User: What is the target, and where is the site?

Model: It is the UPF0102 protein VCB98_03360, or possibly one domain of it. The site combines a helix face, nearby strands and loops, and an acidic stretch near the C-terminus.

User: Here is the target: MSRERGKAAETFAEQWLAQKGLQPLERNLHLAGAELDLVMLDGDTVVFVEVRHRQQDDYGDGIETVSRRKRRLMARAAECFMATRGPDRDGRFDLIAIDGSLESPRIDWLPDAFDLDDI

And the starting nanobody: QVQLQESGGGLVQAGGSLRLSCAASGSTSSIIIMGWYRQAPGKEREFVAGIYGGYITLYADSVKGRFTISRDNDTVYLQMNSLKPEDTAVYYCAAYAARRSLRGPRYAYWGQGTQVTVSS

Numbering runs sequentially along each chain, with no antibody scheme. How are the mutants judged?

Model: Each is compared with the template, the best design so far. All structures and binding outcomes are computed from predicted complexes, not measured.

User: Take Y52H with R106K. In CDR2, Y52 lies against target R76 and C80; in CDR3, R106 hydrogen-bonds to the backbone of target P87 and R89.

Model: Computed binding goes down. H52 keeps both neighbours, but K106 only rests on P87, and binder R99 loses its salt bridge to target E79. The missing polar contacts may explain it.

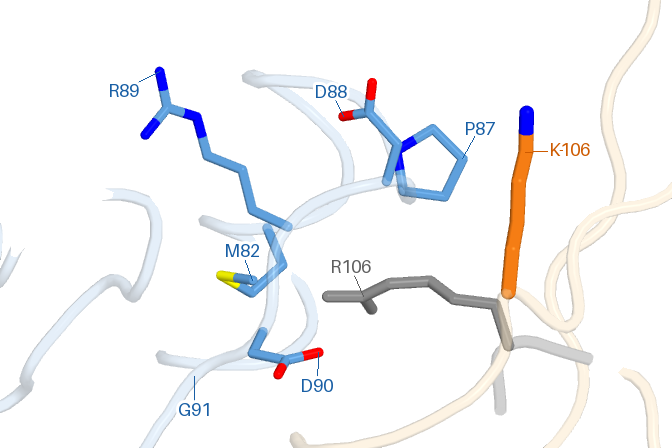
R106K beside target P87 and R89, with the old side chain gray, the new one orange and target residues blue. Only one of the repeated predictions is pictured each time, with dashes for its possible hydrogen bonds; only those that persist from model to model count as bonds in the text.

User: What about R100Y with L102I, in CDR3? R100 pairs with target D117 through charge and backbone. L102 nestles among target F48, E79, G91, F93 and L116, with backbone hydrogen bonds to G91 and D115.

Model: Predicted binding is far weaker, and no reliable complex emerges. Tyrosine cannot form the salt bridge and isoleucine branches closer to the backbone; either could unsettle the loop.

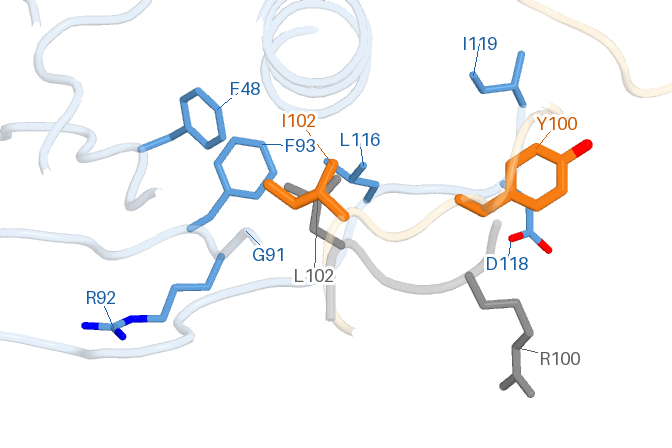
L102I and R100Y with target F48, F93 and L116.

User: And I32L with A108I? I32 in CDR1 grazes target E79, and A108 in CDR3 grazes target P87.

Model: This mutant is predicted to bind better and becomes the template. L32 settles against E79, while I108 brushes P87 and D88, although binder I33 eases off target A83. Closer packing at the rim may help, but the credit is shared.

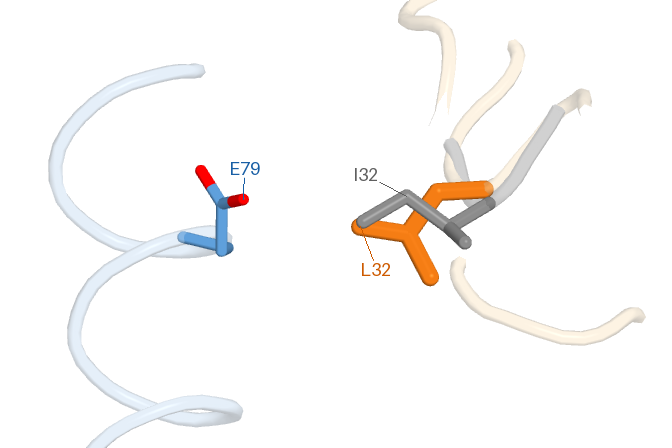
I32L beside target E79.

User: Now S101Y and I108L. S101 hydrogen-bonds to target D115, and I108 skims target P87 and D88.

Model: The calculation strongly disfavors the pair and finds no dependable pose. A rigid ring may fit poorly where serine meets D115, though I108L could contribute.

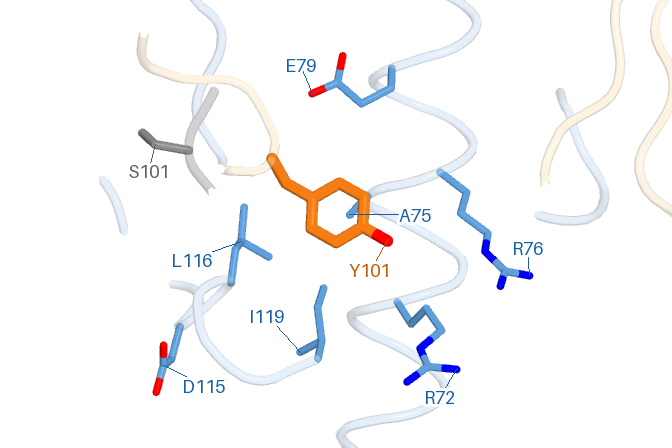
S101Y near target D115 and L116.

User: Suppose L102I comes with R103H. L102 occupies its pocket by target F93 and L116; R103 lies along target R92, despite their like charges, and forms a salt bridge with D112.

Model: It is expected to be a weaker binder. I102 still fills the pocket and keeps its backbone bonds. H103 hydrogen-bonds to target D90, G91 and D112, but the salt bridge goes, as does binder R99's to target E79. Those ion pairs may matter more than the added contacts.

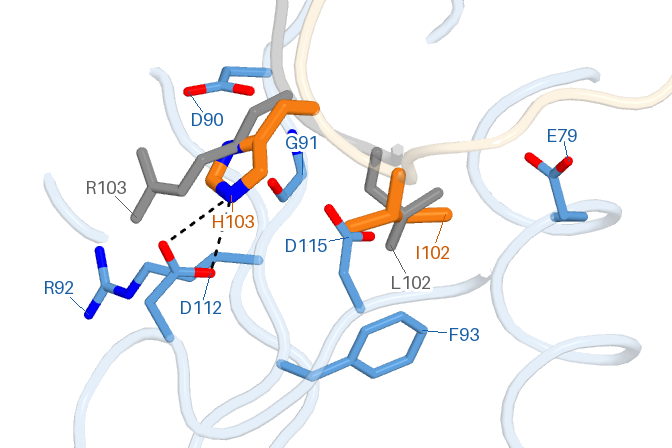
L102I and R103H with target R92, F93 and D112.

User: How about I33N, S101W and L102I? I33 in CDR1 lightly meets target E79, C80 and A83, S101 bonds to target D115, and L102 sits in the pocket.

Model: Computed binding drops sharply, with no trustworthy placement. Isoleucine at 102 has docked before, so suspicion leans toward another aromatic at 101 or the polar N33.

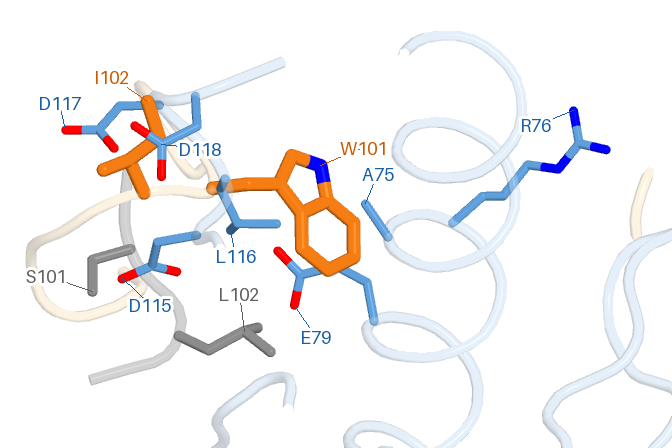
L102I and S101W, overlaid on the earlier design's pose, near target D115 and L116.

User: Consider I56R, R100V and I108P. I56 in CDR2 contacts target A32 and R76, R100 holds target D117, and I108 brushes target P87 and D88.

Model: The mutant is predicted to bind much worse, and its pose is uncertain. Plausibly, R56 repels R76, valine cannot complement D117, or proline distorts CDR3.

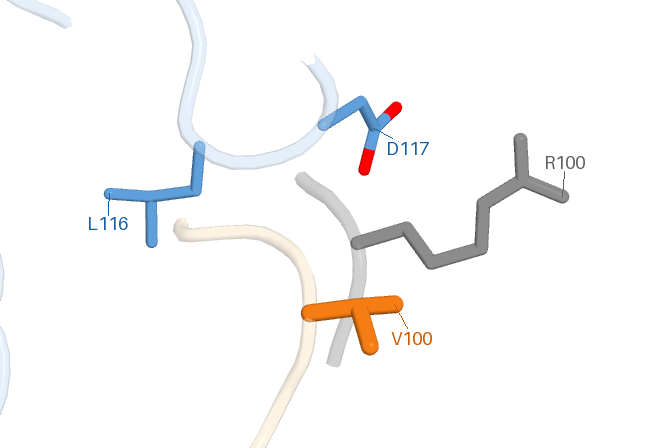
R100V beside target L116 and D117.

User: What do Y96N and R103G do? Y96 in CDR3 covers target A83 and P87, and R103 meets target R92 and D112.

Model: They make predicted binding much weaker, leaving no convincing complex. Losing both a ring over a nonpolar patch and a salt bridge probably removes too much support.

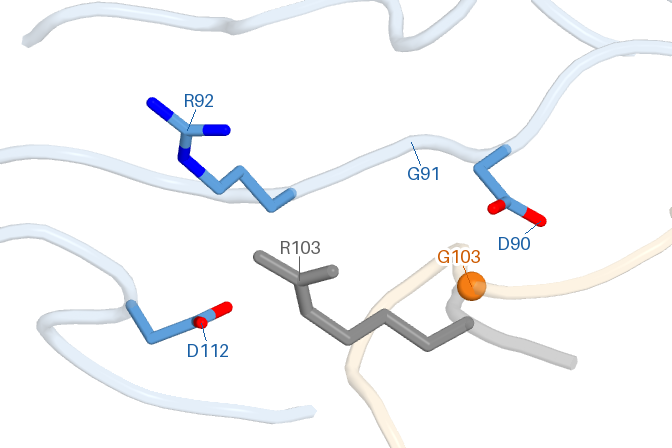
R103G with target R92 and D112.

User: Try I33L, L102Q and I108L. Both isoleucines touch lightly, around target A83 and P87 respectively, and L102 lies against target F48, F93 and L116.

Model: These are heavily disfavored by the calculation, with no settled pose. A polar amide in a hydrophobic pocket is the likeliest cause, though it is not isolated.

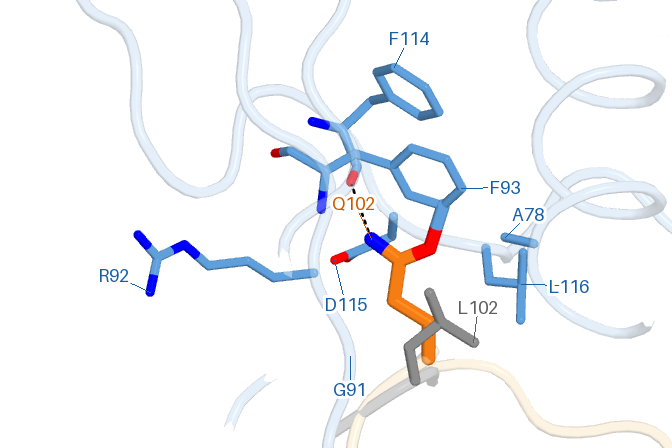
L102Q among target G91, F93 and L116.

User: And L32T, R99S and L102E? L32 rests on target E79, R99 pairs with E79 and touches target L116, and L102 fills the pocket.

Model: Expect a far weaker binder; no reliable docking is found. Burying a carboxylate while removing a positive partner for E79 would suit this acidic neighbourhood poorly.

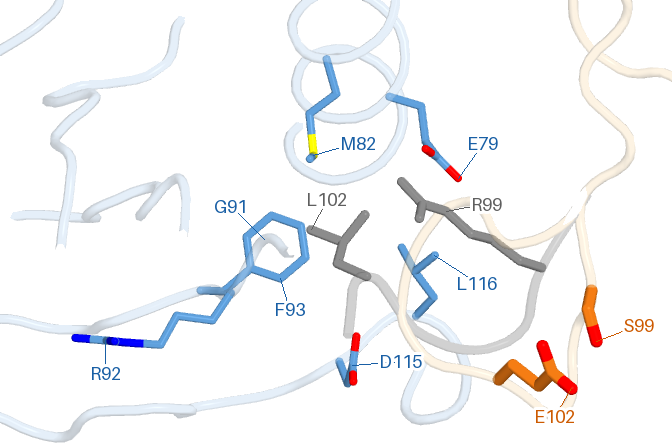
L102E and R99S, overlaid on the earlier design's pose, near target E79, F93 and L116.

User: Next is Y55S with Y96F. Y55 in CDR2 just reaches target R76, and Y96 lies over target A83 and P87.

Model: Computed binding goes up, so both substitutions enter the template. F96 keeps the same partners, S55 has no lasting contact, and binder R106 gains a salt bridge to target E79. The nonpolar patch may prefer a ring without a hydroxyl, although Y55S could also matter.

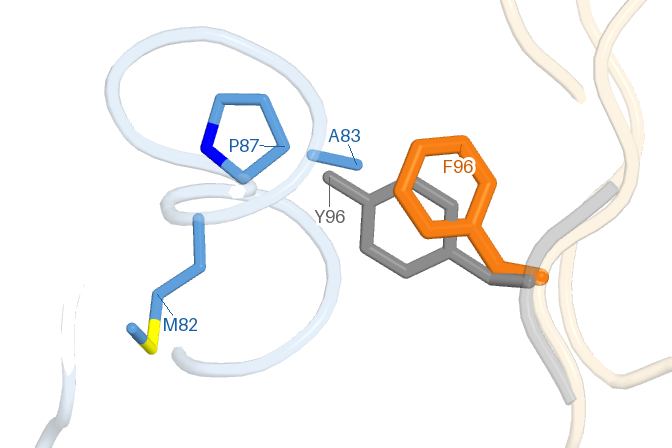
Y96F with target M82, A83 and P87.

User: What of S101R with R106K? S101 bonds to target D115, and R106 now pairs with target E79.

Model: Predicted binding is about the same, and the template stays. R101 forms salt bridges with target D115 and D117, and K106 switches to target D90. Binder R100 and L102 lose some packing, perhaps cancelling the gains. Position 101 can evidently accommodate a long, flexible cation.

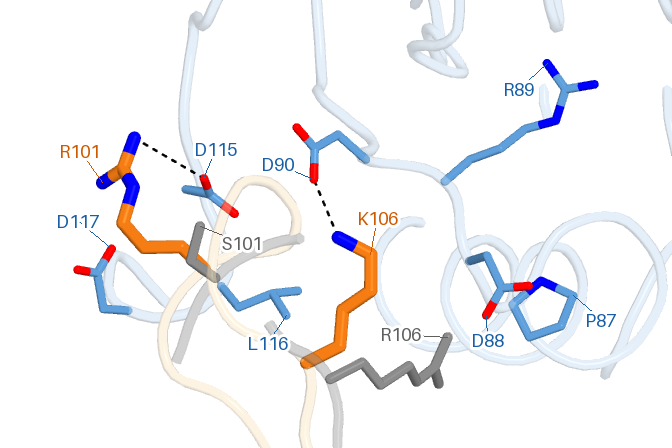
R106K and S101R with target D90, D115 and D117.

User: Then R99V and I108E? R99 forms its salt bridge with target E79, and I108 leans on target P87.

Model: Computed binding falls steeply. V99 hardly reaches E79, E108 sits near target D88, and binder F96 comes off P87. Trading an attraction for a repulsion is the probable cost.

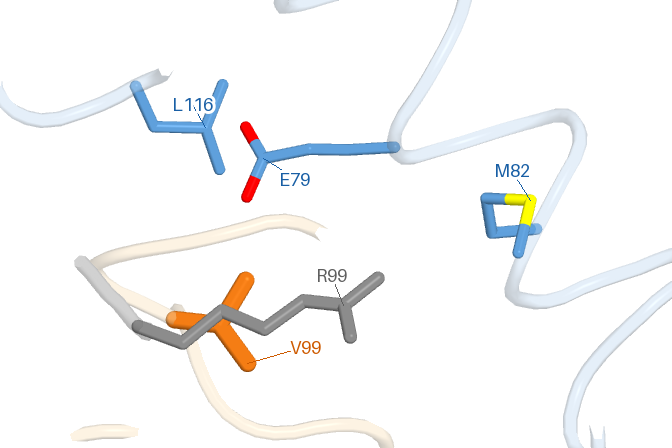
R99V near target E79, M82 and L116.

User: How do Y52R, A98K and P105K fare? Y52 lies on target R76 and C80; A98 and P105 in CDR3 have no stable contacts.

Model: The calculation disfavors them. Neither lysine finds a partner, R52 brings positive charge beside R76, and binder I56 and I33 slip off target R76 and E79 respectively. Repulsion at 52 is a reasonable suspect.

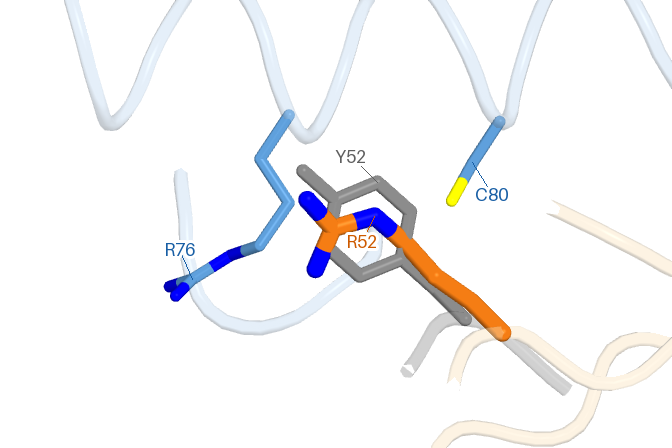
Y52R beside target R76 and C80.

User: Take G104E, P105K and R106Q. G104's backbone bonds to target D90, P105 makes no regular contact, and R106 pairs with target E79.

Model: Predicted binding is stronger, and this becomes the template. E104 and K105 hold no partner, and Q106 only brushes E79 and P87. Binder L102 gains target R92 but loses E79 and M82, and binder L58 leaves target L31. These contacts do not explain the improvement; a change in loop shape might.

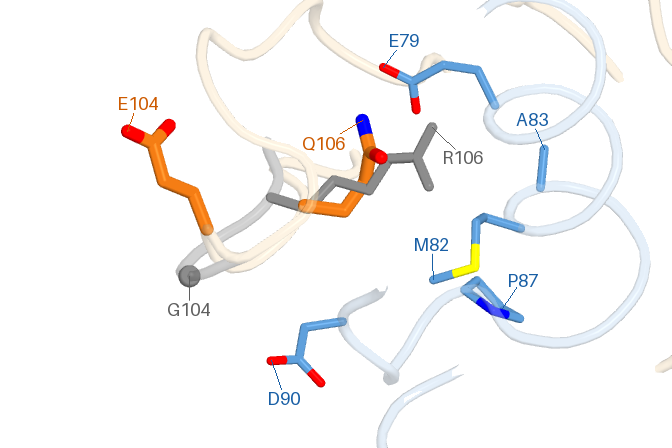
R106Q and G104E near target E79, P87 and D90.

User: What about G54D in CDR2 and A97L in CDR3? Neither original residue consistently touches the target.

Model: Computed binding is essentially unchanged, so neither is kept. Binder L58 regains target L31, but both new side chains stay out of the interface, probably explaining the lack of effect.

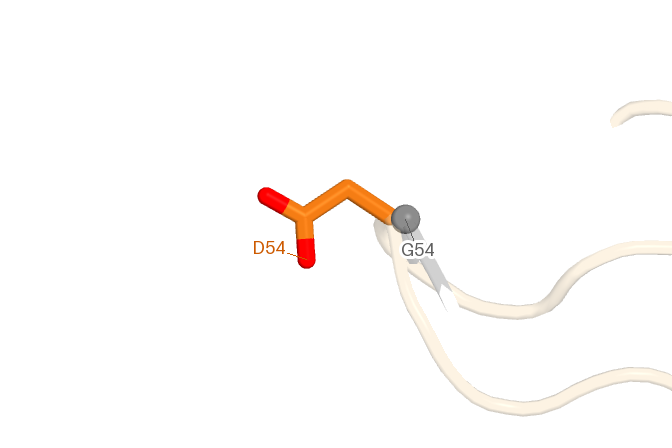
G54D, with no target residue near enough to draw.

User: And L32N, R103S and Q106R? L32 rests on target E79, R103 meets target R92 and D112, and Q106 skims target E79 and P87.

Model: This is expected to be a much weaker binder. R106 recovers its salt bridge, but N32 scarcely meets E79, and S103 only brushes target D90 and G91. Losing R103's contacts likely hurts, as with histidine and glycine there, and N32 may add to it.

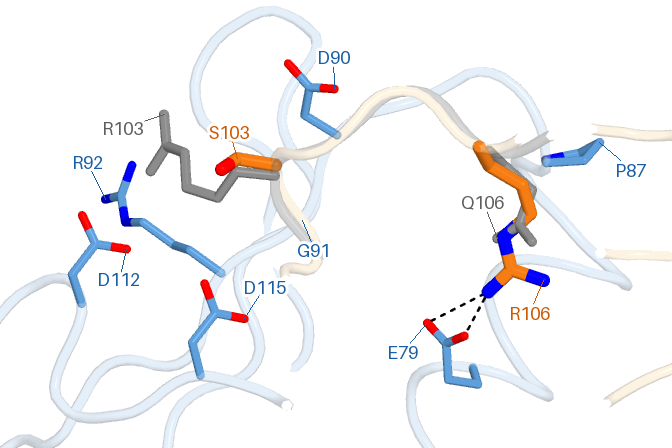
R103S and Q106R with target E79, R92 and D112.

User: Consider I56Q with F96Y. I56 contacts target A32 and R76, and F96 covers target A83 and P87.

Model: The pair is predicted to bind worse. Q56 keeps its neighbours and hydrogen-bonds to the backbone of target G33; Y96 bonds to the backbone of A83 but leaves P87. The new bonds may not repay the cost of stripping water from polar groups.

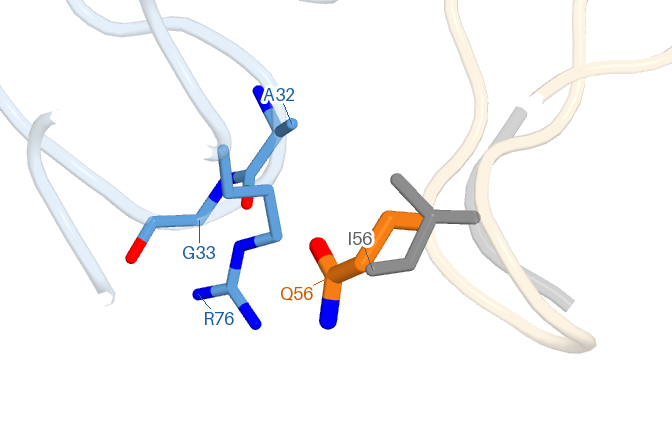
I56Q with target A32, G33 and R76.

User: What if A98Y joins G54D and A97L? None of the three original residues has a persistent target contact.

Model: Predicted binding stays roughly level, and the template is retained. The new residues also find no partners, so these positions seem tolerant, even though binder R100 loses its salt bridge to target D117.

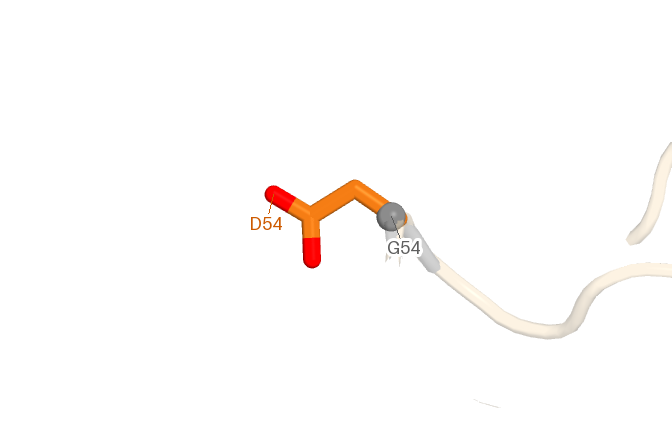
G54D in the triple mutant, with no target residue within drawing range.

User: Which design is best overall, and what does this target want?

Model: The best carries I32L, Y55S, Y96F, G104E, P105K, R106Q and A108I. It is predicted to bind far better than the start, with a confidently modelled interface: QVQLQESGGGLVQAGGSLRLSCAASGSTSSILIMGWYRQAPGKEREFVAGIYGGSITLYADSVKGRFTISRDNDTVYLQMNSLKPEDTAVYYCAAFAARRSLREKQYIYWGQGTQVTVSS

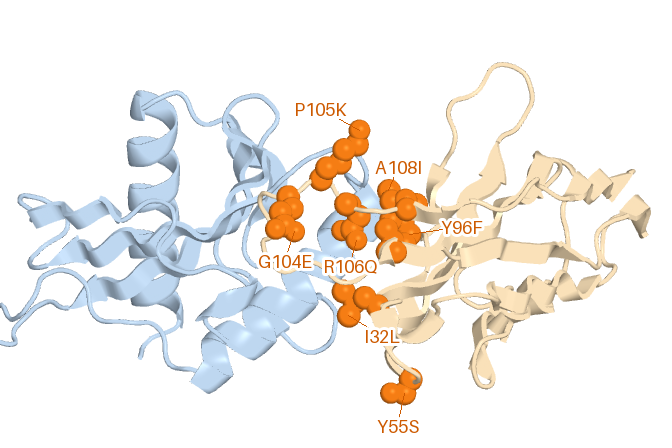
The final complex, with the target pale blue, the binder pale orange and side chains that differ from the start as orange spheres.

Substitutions came in groups, so individual preferences are inferences. The predictions favor a CDR3 anchored by leucine at 102, tucked among target F48, F93 and L116, with backbone bonds to target G91 and D115. Around it, they favor arginines at 99, 100 and 103, facing target E79, D117 and D112 respectively. At 101, serine or arginine can engage target D115.

Along the target's helix and the following loop, they favor mostly nonpolar packing: binder L32 on E79, I33 on A83, Y52 and I56 by R76, F96 across A83 and P87, and I108 on P87. The framework contributes too, with binder Y37 bonding to the backbone of target A83 and binder F47 resting on target T84. Position 106 does not appear to need arginine.

The calculation disfavors mutants with polar or acidic residues at 102, aromatics at 101, or replacements for the arginines at 99, 100 and 103. It also argues against positive charge beside target R76 and negative charge beside target D88. Extra hydrogen bonds or salt bridges alone do not ensure stronger predicted binding.